Interviewer: This site mixes exposed nonpolar side chains with charges of both signs, so a binder has to cover greasy surface without stranding charged groups away from water. The target is MntR, a transcriptional regulator from Alphaproteobacteria.

Its sequence is: MTEHDTPPTEISPTEQAGRFARAREKQSMAILEDYVEMIGDLIAMHGEARVADIAERMGVAHPTATKAVARLKREGLATSRPYRGVFLTDKGEALANWVRVRHRTVVDLLIAVGVPQETAEADAEGIEHHVSRRTLKAFEAYLTDK

The starting design, a 63-residue minibinder, is: MKRKKIRKELKEIFESIKAKVLIILFKIIEIAKKSGGEDEKKARKLMLKGWDLADEIEEILDQ

Folding the sequences together gives this model.
Amino acid sequence: MTEHDTPPTEISPTEQAGRFARAREKQSMAILEDYVEMIGDLIAMHGEARVADIAERMGVAHPTATKAVARLKREGLATSRPYRGVFLTDKGEALANWVRVRHRTVVDLLIAVGVPQETAEADAEGIEHHVSRRTLKAFEAYLTDK
Amino acid sequence: MKRKKIRKELKEIFESIKAKVLIILFKIIEIAKKSGGEDEKKARKLMLKGWDLADEIEEILDQ
Repeated sequence: MTEHDTPPTEISPTEQAGRFARAREKQSMAILEDYVEMIGDLIAMHGEARVADIAERMGVAHPTATKAVARLKREGLATSRPYRGVFLTDKGEALANWVRVRHRTVVDLLIAVGVPQETAEADAEGIEHHVSRRTLKAFEAYLTDK
Repeated sequence: MKRKKIRKELKEIFESIKAKVLIILFKIIEIAKKSGGEDEKKARKLMLKGWDLADEIEEILDQ
């Protein structure tokens, strides 16, 4: 009988690469959500969302914003028209509204547990992408009782 | 006649409407925060009722 010296094994290179790929995908989705929210904001404020304005407000180069808009179109979240700019589809609008609800609920919860406003806003941006609908409903129930 | 296709279309429409209603309720909560705590609590109670209604509708549409 061989003695066991099997502590928790190291992650294989393939498994480790898989973990990084999933993290990159989550960051990629978070960026998509930011663009969808920005496009919705620009439409609400100005009646239109032009790629140049999207790039300026996102703090990115124009080609970067162009690539992001192209991805939104592939995902069915946005459309565009020459000389008219970018528009959200119904799916894109639902995502933009969901992102807004998620953000506000997370901020309100953080404030309710004692986090200052400015910190709550910053921290919400970092964690909101990991908060599910079920968790958000629980947060709102907690906030209602307080 | 496929009821599943109709239900899928209704779910997509409802999801968009749900998101807009929740945003309006959040704006009401933000206004109530500036007015005082009892108005905020009432507005949050309406938000929770909205979540509950949405869950019931989605359950019907998933069947």

How do they meet?

Designer: Every structure and binding effect here is a computed prediction, with nothing measured. The binder's first helix lies along target residues Ala94 to Asp108, and its second mainly along Lys137 to Thr144. All target residues we discuss are numbered 90 or higher, and lower numbers are the binder's. Each step is compared with the parent, the best design so far.

Interviewer: Asp52, on the binder's second helix, forms a salt bridge with target Lys137. What's the likely effect of Asp52Phe?

Designer: Likely a loss in binding. The variant cannot be placed reliably, but phenylalanine has no charge to offer the lysine, which may explain it. The starting design remains the parent.

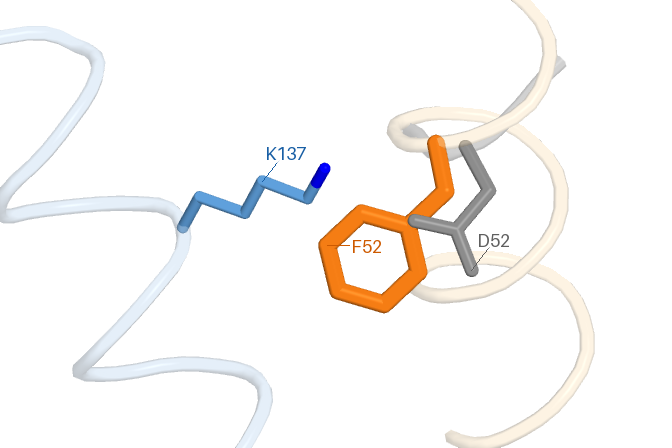
Asp52Phe near Lys137, laid onto the parent's pose, with the old side chain gray, the new one orange and target residues blue. Only one of the repeated predictions is pictured each time, with dashes for its possible hydrogen bonds; the text counts only contacts that most of the models share.

Interviewer: On the same helix, Arg44 makes salt bridges to target Asp108 and Glu140, rests against Leu143 and Thr144, and has a backbone hydrogen bond with Thr144. Does Arg44Met leave affinity intact?

Designer: No, predicted affinity drops, so Arg44 stays. The pose is uncertain. Methionine is long but neutral, and presumably leaves those acids without their partner.

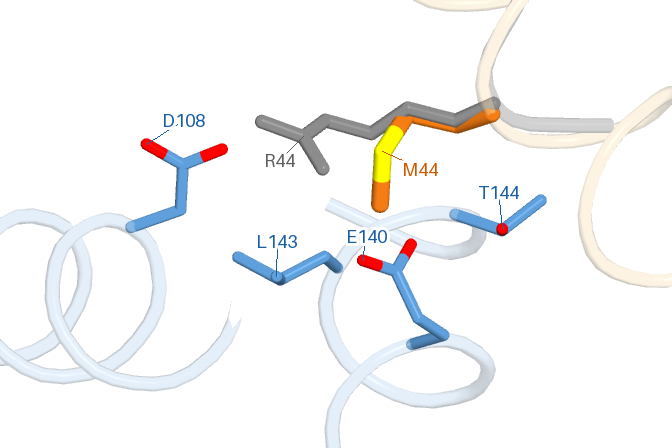
Arg44Met laid onto the parent's pose, with target Asp108, Glu140, Leu143 and Thr144.

Interviewer: Lys18, on the first helix, sits near the like charge of target Arg133, while Leu48, on the second, touches Ala141. Would Lys18Tyr + Leu48Thr hurt binding?

Designer: No, likely no real effect, and neither is kept. Without a trustworthy pose, I can't tell whether both are harmless or one offsets the other.

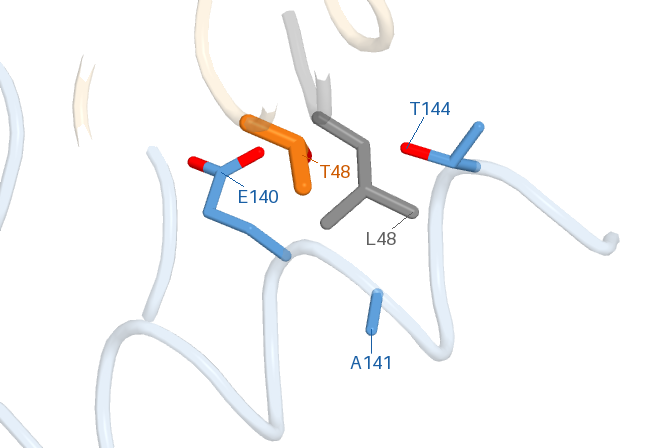
Leu48Thr with target Glu140, Ala141 and Thr144.

Interviewer: Trp51, on the second helix, lies against target Trp98 and Lys137. Does Trp51Tyr leave binding unchanged?

Designer: Yes, about unchanged in the prediction, so the parent stands. The placement is unresolved, though one aromatic ring may plausibly substitute for another.

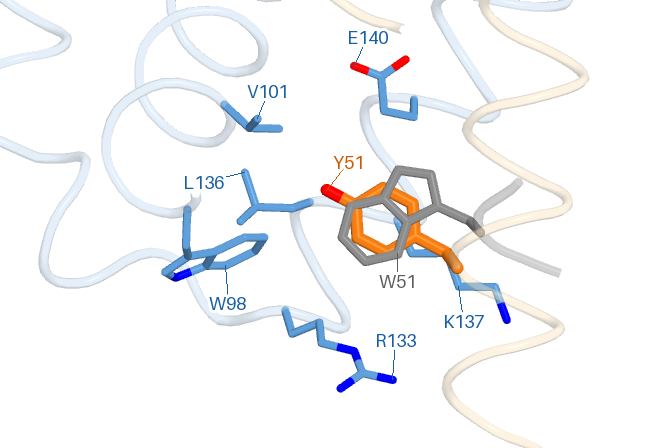
Trp51Tyr with target Trp98, Arg133, Lys137 and their neighbors.

Interviewer: Leu22, on the first helix, touches target Val101. Is Leu22Met better, worse or a tie?

Designer: A predicted tie, and Leu22 stays. Methionine reaches the same valine, suggesting that either nonpolar side chain serves.

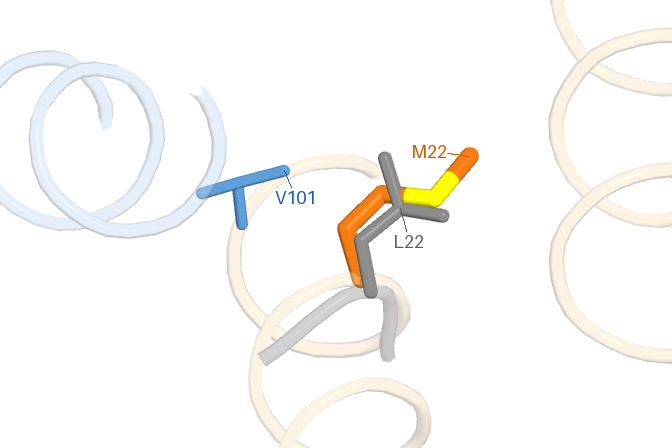
Leu22Met beside target Val101.

Interviewer: Further along, Ile23 contacts target Asn97, Arg100 and Val101, and Phe26 covers Val101, Arg104, Thr105 and Glu140. What happens with Ile23Tyr + Phe26Gln?

Designer: Predicted binding improves greatly, and this becomes the parent. Tyr23 keeps the isoleucine's partners, while Gln26 rests only against Arg104. On the second helix, Leu48 gains contact with target Lys137, and Trp51 with Arg133.

Tyrosine offers a broad face with a polar tip, and glutamine may suit charged surroundings better than phenylalanine does. The binder may also settle differently as a whole. Since the mutations arrive together, neither can take the credit alone.

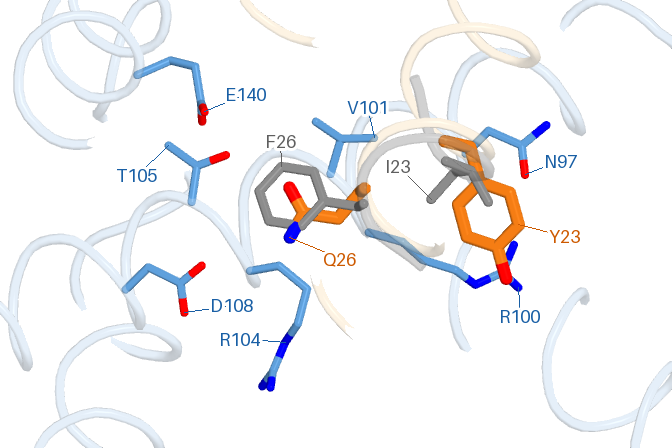
Ile23Tyr + Phe26Gln with target Asn97, Arg100, Val101, Arg104 and nearby residues.

Interviewer: Ser16, earlier in the first helix, only grazes target Asp90 and Ala94. What's the likely effect of Ser16Ile?

Designer: Likely a gain in binding, and it is carried forward. Ile16 sits against Ala94, probably covering nonpolar surface that serine is too small to shield. Elsewhere, binder Glu30 now touches target Arg104 and is no longer close to the like charge of Asp108.

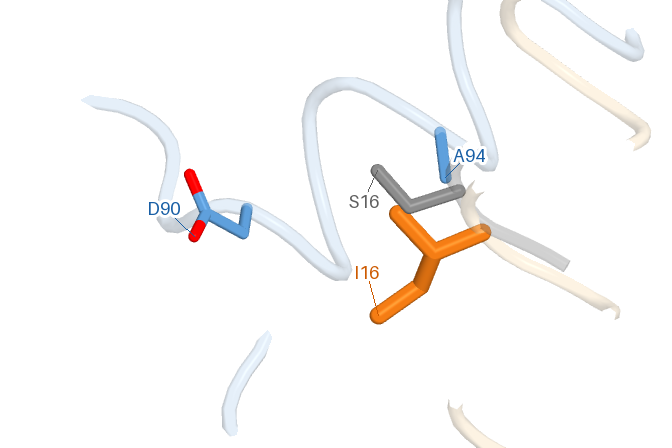
Ser16Ile with target Asp90 and Ala94.

Interviewer: In this parent, Arg44 still pairs with target Asp108 and Glu140 and touches Leu143 and Thr144. Is affinity intact with Arg44His?

Designer: No, computed affinity falls, and the mutation is dropped. His44 keeps the contacts with Leu143 and Thr144 and hydrogen-bonds to Glu140, but the salt bridges disappear, as does binder Glu30's contact with Arg104. A shorter, mostly neutral side chain seems unable to satisfy both acids.

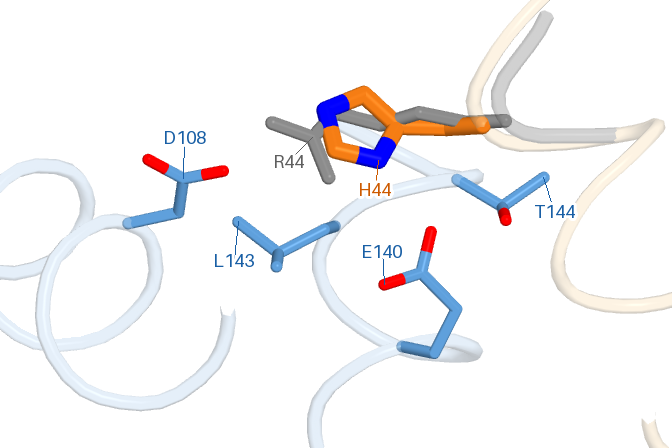
Arg44His with target Asp108, Glu140, Leu143 and Thr144.

Interviewer: Glu15, on the first helix, has a salt bridge with target Arg133, and Ile16 lies on Ala94. Would Glu15Arg + Ile16Thr hurt?

Designer: Yes, it's predicted to hurt, so the parent holds. Arg15 has no link to Arg133 and merely brushes Ala94, while Thr16 still touches that alanine. A positive charge near the target's arginine could be unfavorable, or threonine could give poorer nonpolar cover. This step cannot separate them.

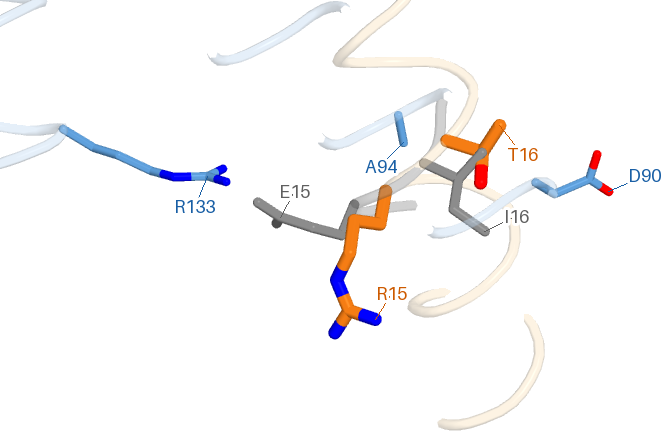
Glu15Arg + Ile16Thr with target Asp90, Ala94 and Arg133.

Interviewer: Lys41, on the second helix, just skims target Thr144, a turn away from Arg44 and its acidic partners. Does Lys41Ser + Arg44Tyr leave binding unchanged?

Designer: No, predicted binding goes down sharply, and both are discarded. Ser41 makes no lasting contact. Tyr44 hydrogen-bonds to Asp108 and keeps the contacts with Leu143 and Thr144, but cannot form salt bridges. Binder Leu22 regains contact with Val101, while Glu30 loses Arg104. The missing charge at 44 fits the earlier steps, though Lys41Ser may contribute.

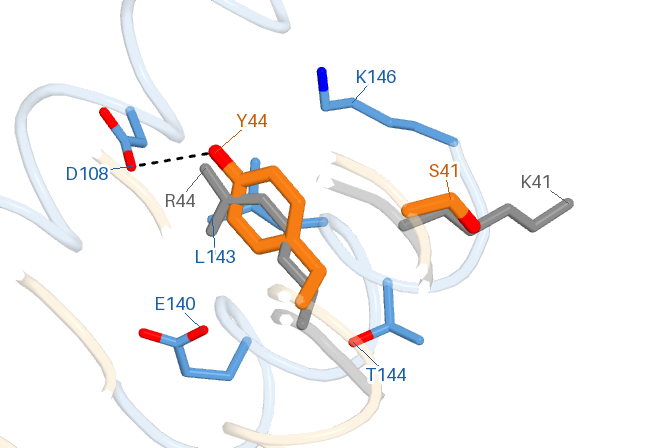
Lys41Ser + Arg44Tyr with target Asp108, Glu140, Leu143, Thr144 and Lys146.

Interviewer: Lys20, on the first helix, makes only glancing contact with target Asn97. Would you tag Lys20Asn better, worse or a tie?

Designer: Better, by prediction, and it becomes the parent. Asn20 hydrogen-bonds to Asn97. Binder Ile16 also reaches target Lys91, and Leu22 touches Val101 again. A short amide, able to donate and accept hydrogen bonds, probably matches the target's amide better than a long, mobile lysine.

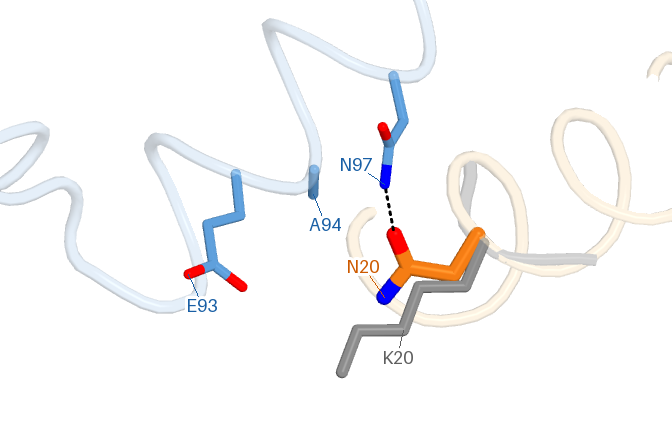
Lys20Asn with target Glu93, Ala94 and Asn97.

Interviewer: Arg44 continues to span target Asp108 and Glu140, alongside Leu143 and Thr144. What happens to binding with Arg44Ser?

Designer: It is predicted to deteriorate badly, so arginine stays. Ser44 holds only Thr144, including the backbone hydrogen bond. Binder Leu48 loses Lys137 and Trp51 loses Arg133, although Gln26 gains a hydrogen bond to the backbone of Val101. Giving up both charge and reach seems to loosen the second helix beyond the mutated position.

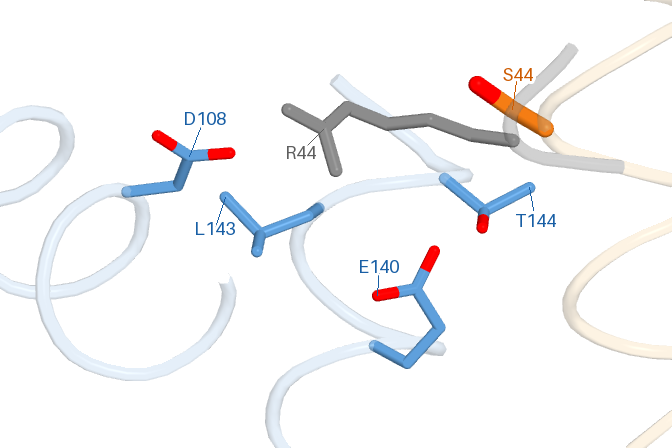
Arg44Ser with target Asp108, Glu140, Leu143 and Thr144.

Interviewer: Glu59, late in the second helix, has no consistent partner on the target. What's the likely effect of Glu59Ala?

Designer: Likely no real change, and it isn't adopted. Alanine makes no lasting contact either, so the position seems to lie outside the interface.

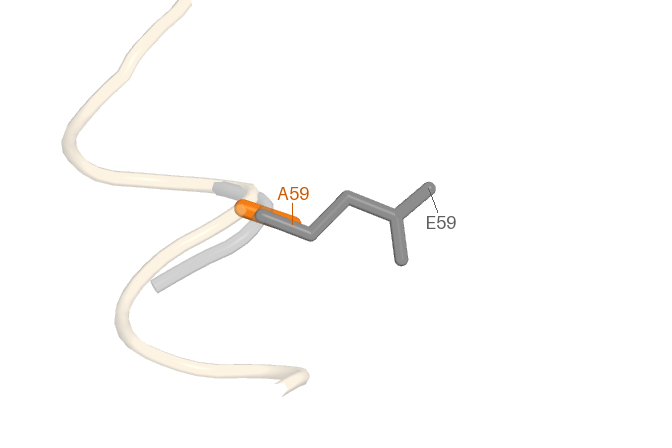
Glu59Ala, with no target residue close enough to draw.

Interviewer: Lys8, early in the first helix, also stays clear of the target. Does Lys8Glu leave affinity intact?

Designer: Yes, predicted affinity is intact, and the parent stays. Glu8 finds no partner, so the reversed charge is probably too distant to matter.

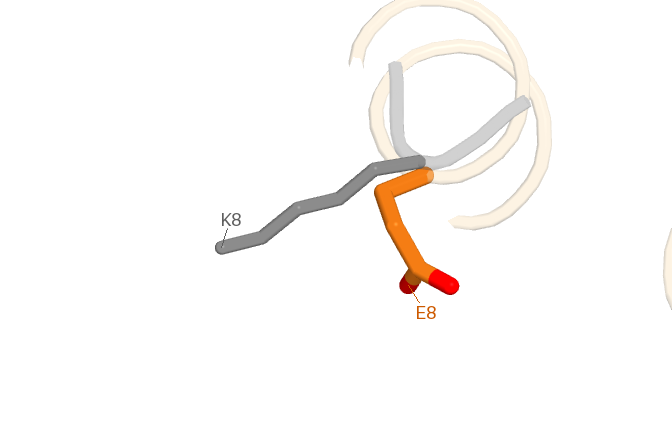
Lys8Glu, with no target residue near enough to show.

Interviewer: Trp51 now touches target Trp98, Arg133, Leu136 and Lys137, and binder Asp55 lies against Lys137 in a salt bridge. Would Trp51Tyr + Asp55Glu hurt?

Designer: No, likely no real effect, and neither is kept. Tyr51 retains all those partners except Leu136, and Glu55 preserves the salt bridge. Binder Leu48 trades Lys137 for Glu140 and Thr144, Leu22 leaves Val101, and Arg44 loses its backbone hydrogen bond. Keeping a ring and an acid apparently preserves enough of the chemistry.

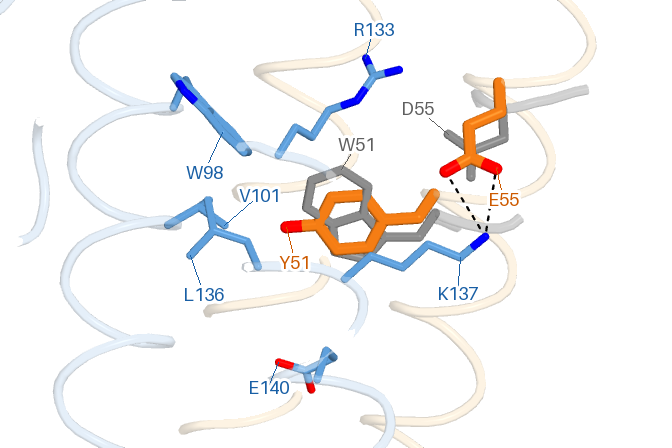
Trp51Tyr + Asp55Glu with target Trp98, Arg133, Leu136, Lys137 and their neighbors.

Interviewer: Tyr23 rests on target Asn97, Arg100 and Val101, while Trp51 covers Trp98, Arg133, Leu136 and Lys137. Does Tyr23Leu + Trp51Asp leave binding unchanged?

Designer: No, computed binding falls steeply, and the parent remains. No dependable pose emerges. Each helix loses an aromatic ring, and aspartate would bring a charge beside nonpolar Trp98 and Leu136. Either mutation, or both, could be responsible.

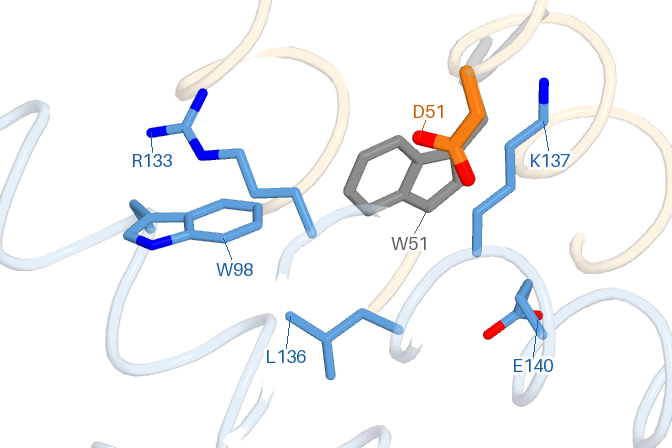
Trp51Asp laid onto the parent's pose, with target Trp98, Arg133, Leu136, Lys137 and Glu140.

Interviewer: Glu15 still has its salt bridge with target Arg133. Is Glu15Gln better, worse or a tie?

Designer: A tie in the prediction, so Glu15 stays. Gln15 has no stable contact, which suggests the salt bridge is worth little, perhaps because water competes for it. Losing that bridge is therefore an unlikely explanation for the result with Glu15Arg + Ile16Thr.

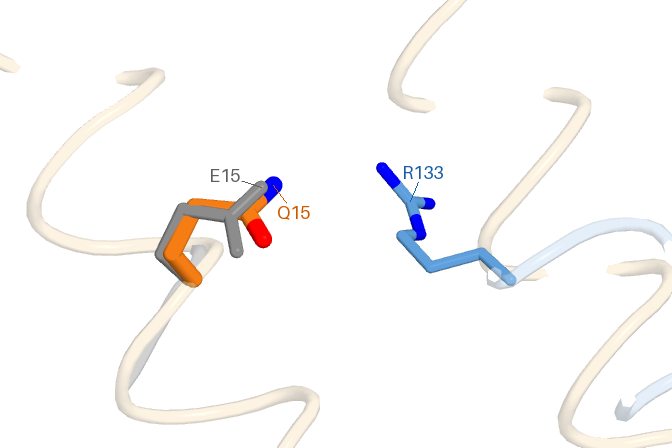
Glu15Gln near target Arg133.

Interviewer: Asp55 touches and pairs with target Lys137. What happens with Asp55Glu by itself?

Designer: Binding probably stays level, and the parent is retained. Glu55 keeps both the contact and the salt bridge, presumably because the flexible lysine accommodates either length of acid.

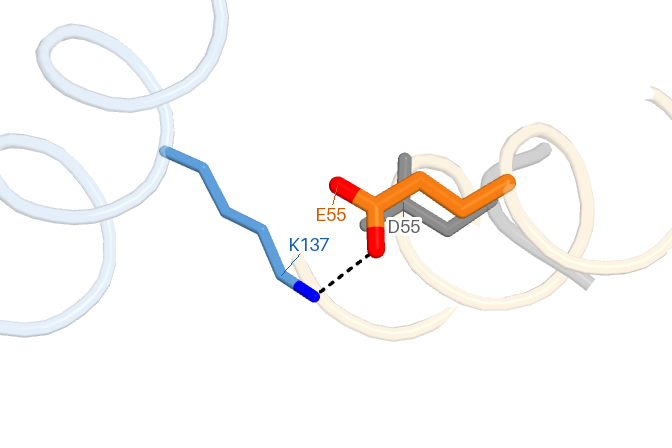
Asp55Glu with target Lys137.

Interviewer: Which design comes out best overall?

Designer: The one carrying Ser16Ile + Lys20Asn + Ile23Tyr + Phe26Gln. It is predicted to bind far better than the starting design, and its interface is modelled with confidence.

Its sequence is: MKRKKIRKELKEIFEIIKANVLYILQKIIEIAKKSGGEDEKKARKLMLKGWDLADEIEEILDQ

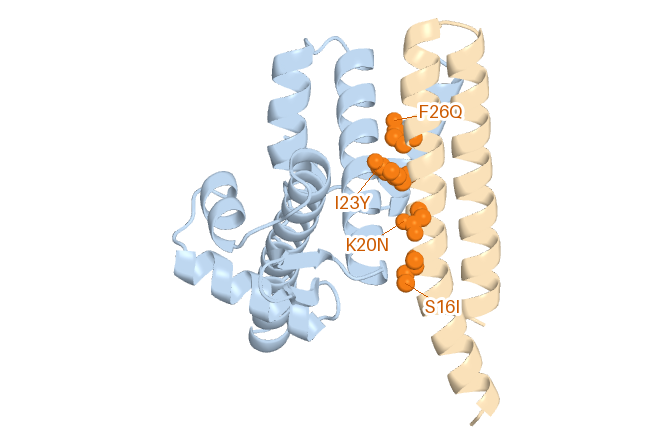
The whole final complex, with the target pale blue, the binder pale orange and the side chains that differ from the start as orange spheres.

Interviewer: What does this target want from a binder?

Designer: On the binder's first helix, the predictions favor a nonpolar side chain at 16 over target Ala94, and a short amide at 20 to meet Asn97. They favor Tyr23 and Gln26 as a pair, along the stretch from Asn97 to Arg104. Leucine or methionine serves at 22.

On the second helix, they favor arginine at 44, with the charge and length to reach target Asp108 and Glu140. Position 51 suits an aromatic ring against Trp98 and Lys137, with tryptophan and tyrosine about equal. Acids at 52 and 55 complement Lys137, and either aspartate or glutamate works at 55.

The predictions argue against replacing Arg44, since every variant without it fares worse, even those with a hydrogen bond to one of the acids. They also disfavor phenylalanine at 52, removing the rings at 23 and 51 together, and combining Arg15 with Thr16. Neutralizing Glu15 or altering the distant positions 8 and 59 makes little predicted difference, so a charge seems to matter according to where it sits and what it can reach.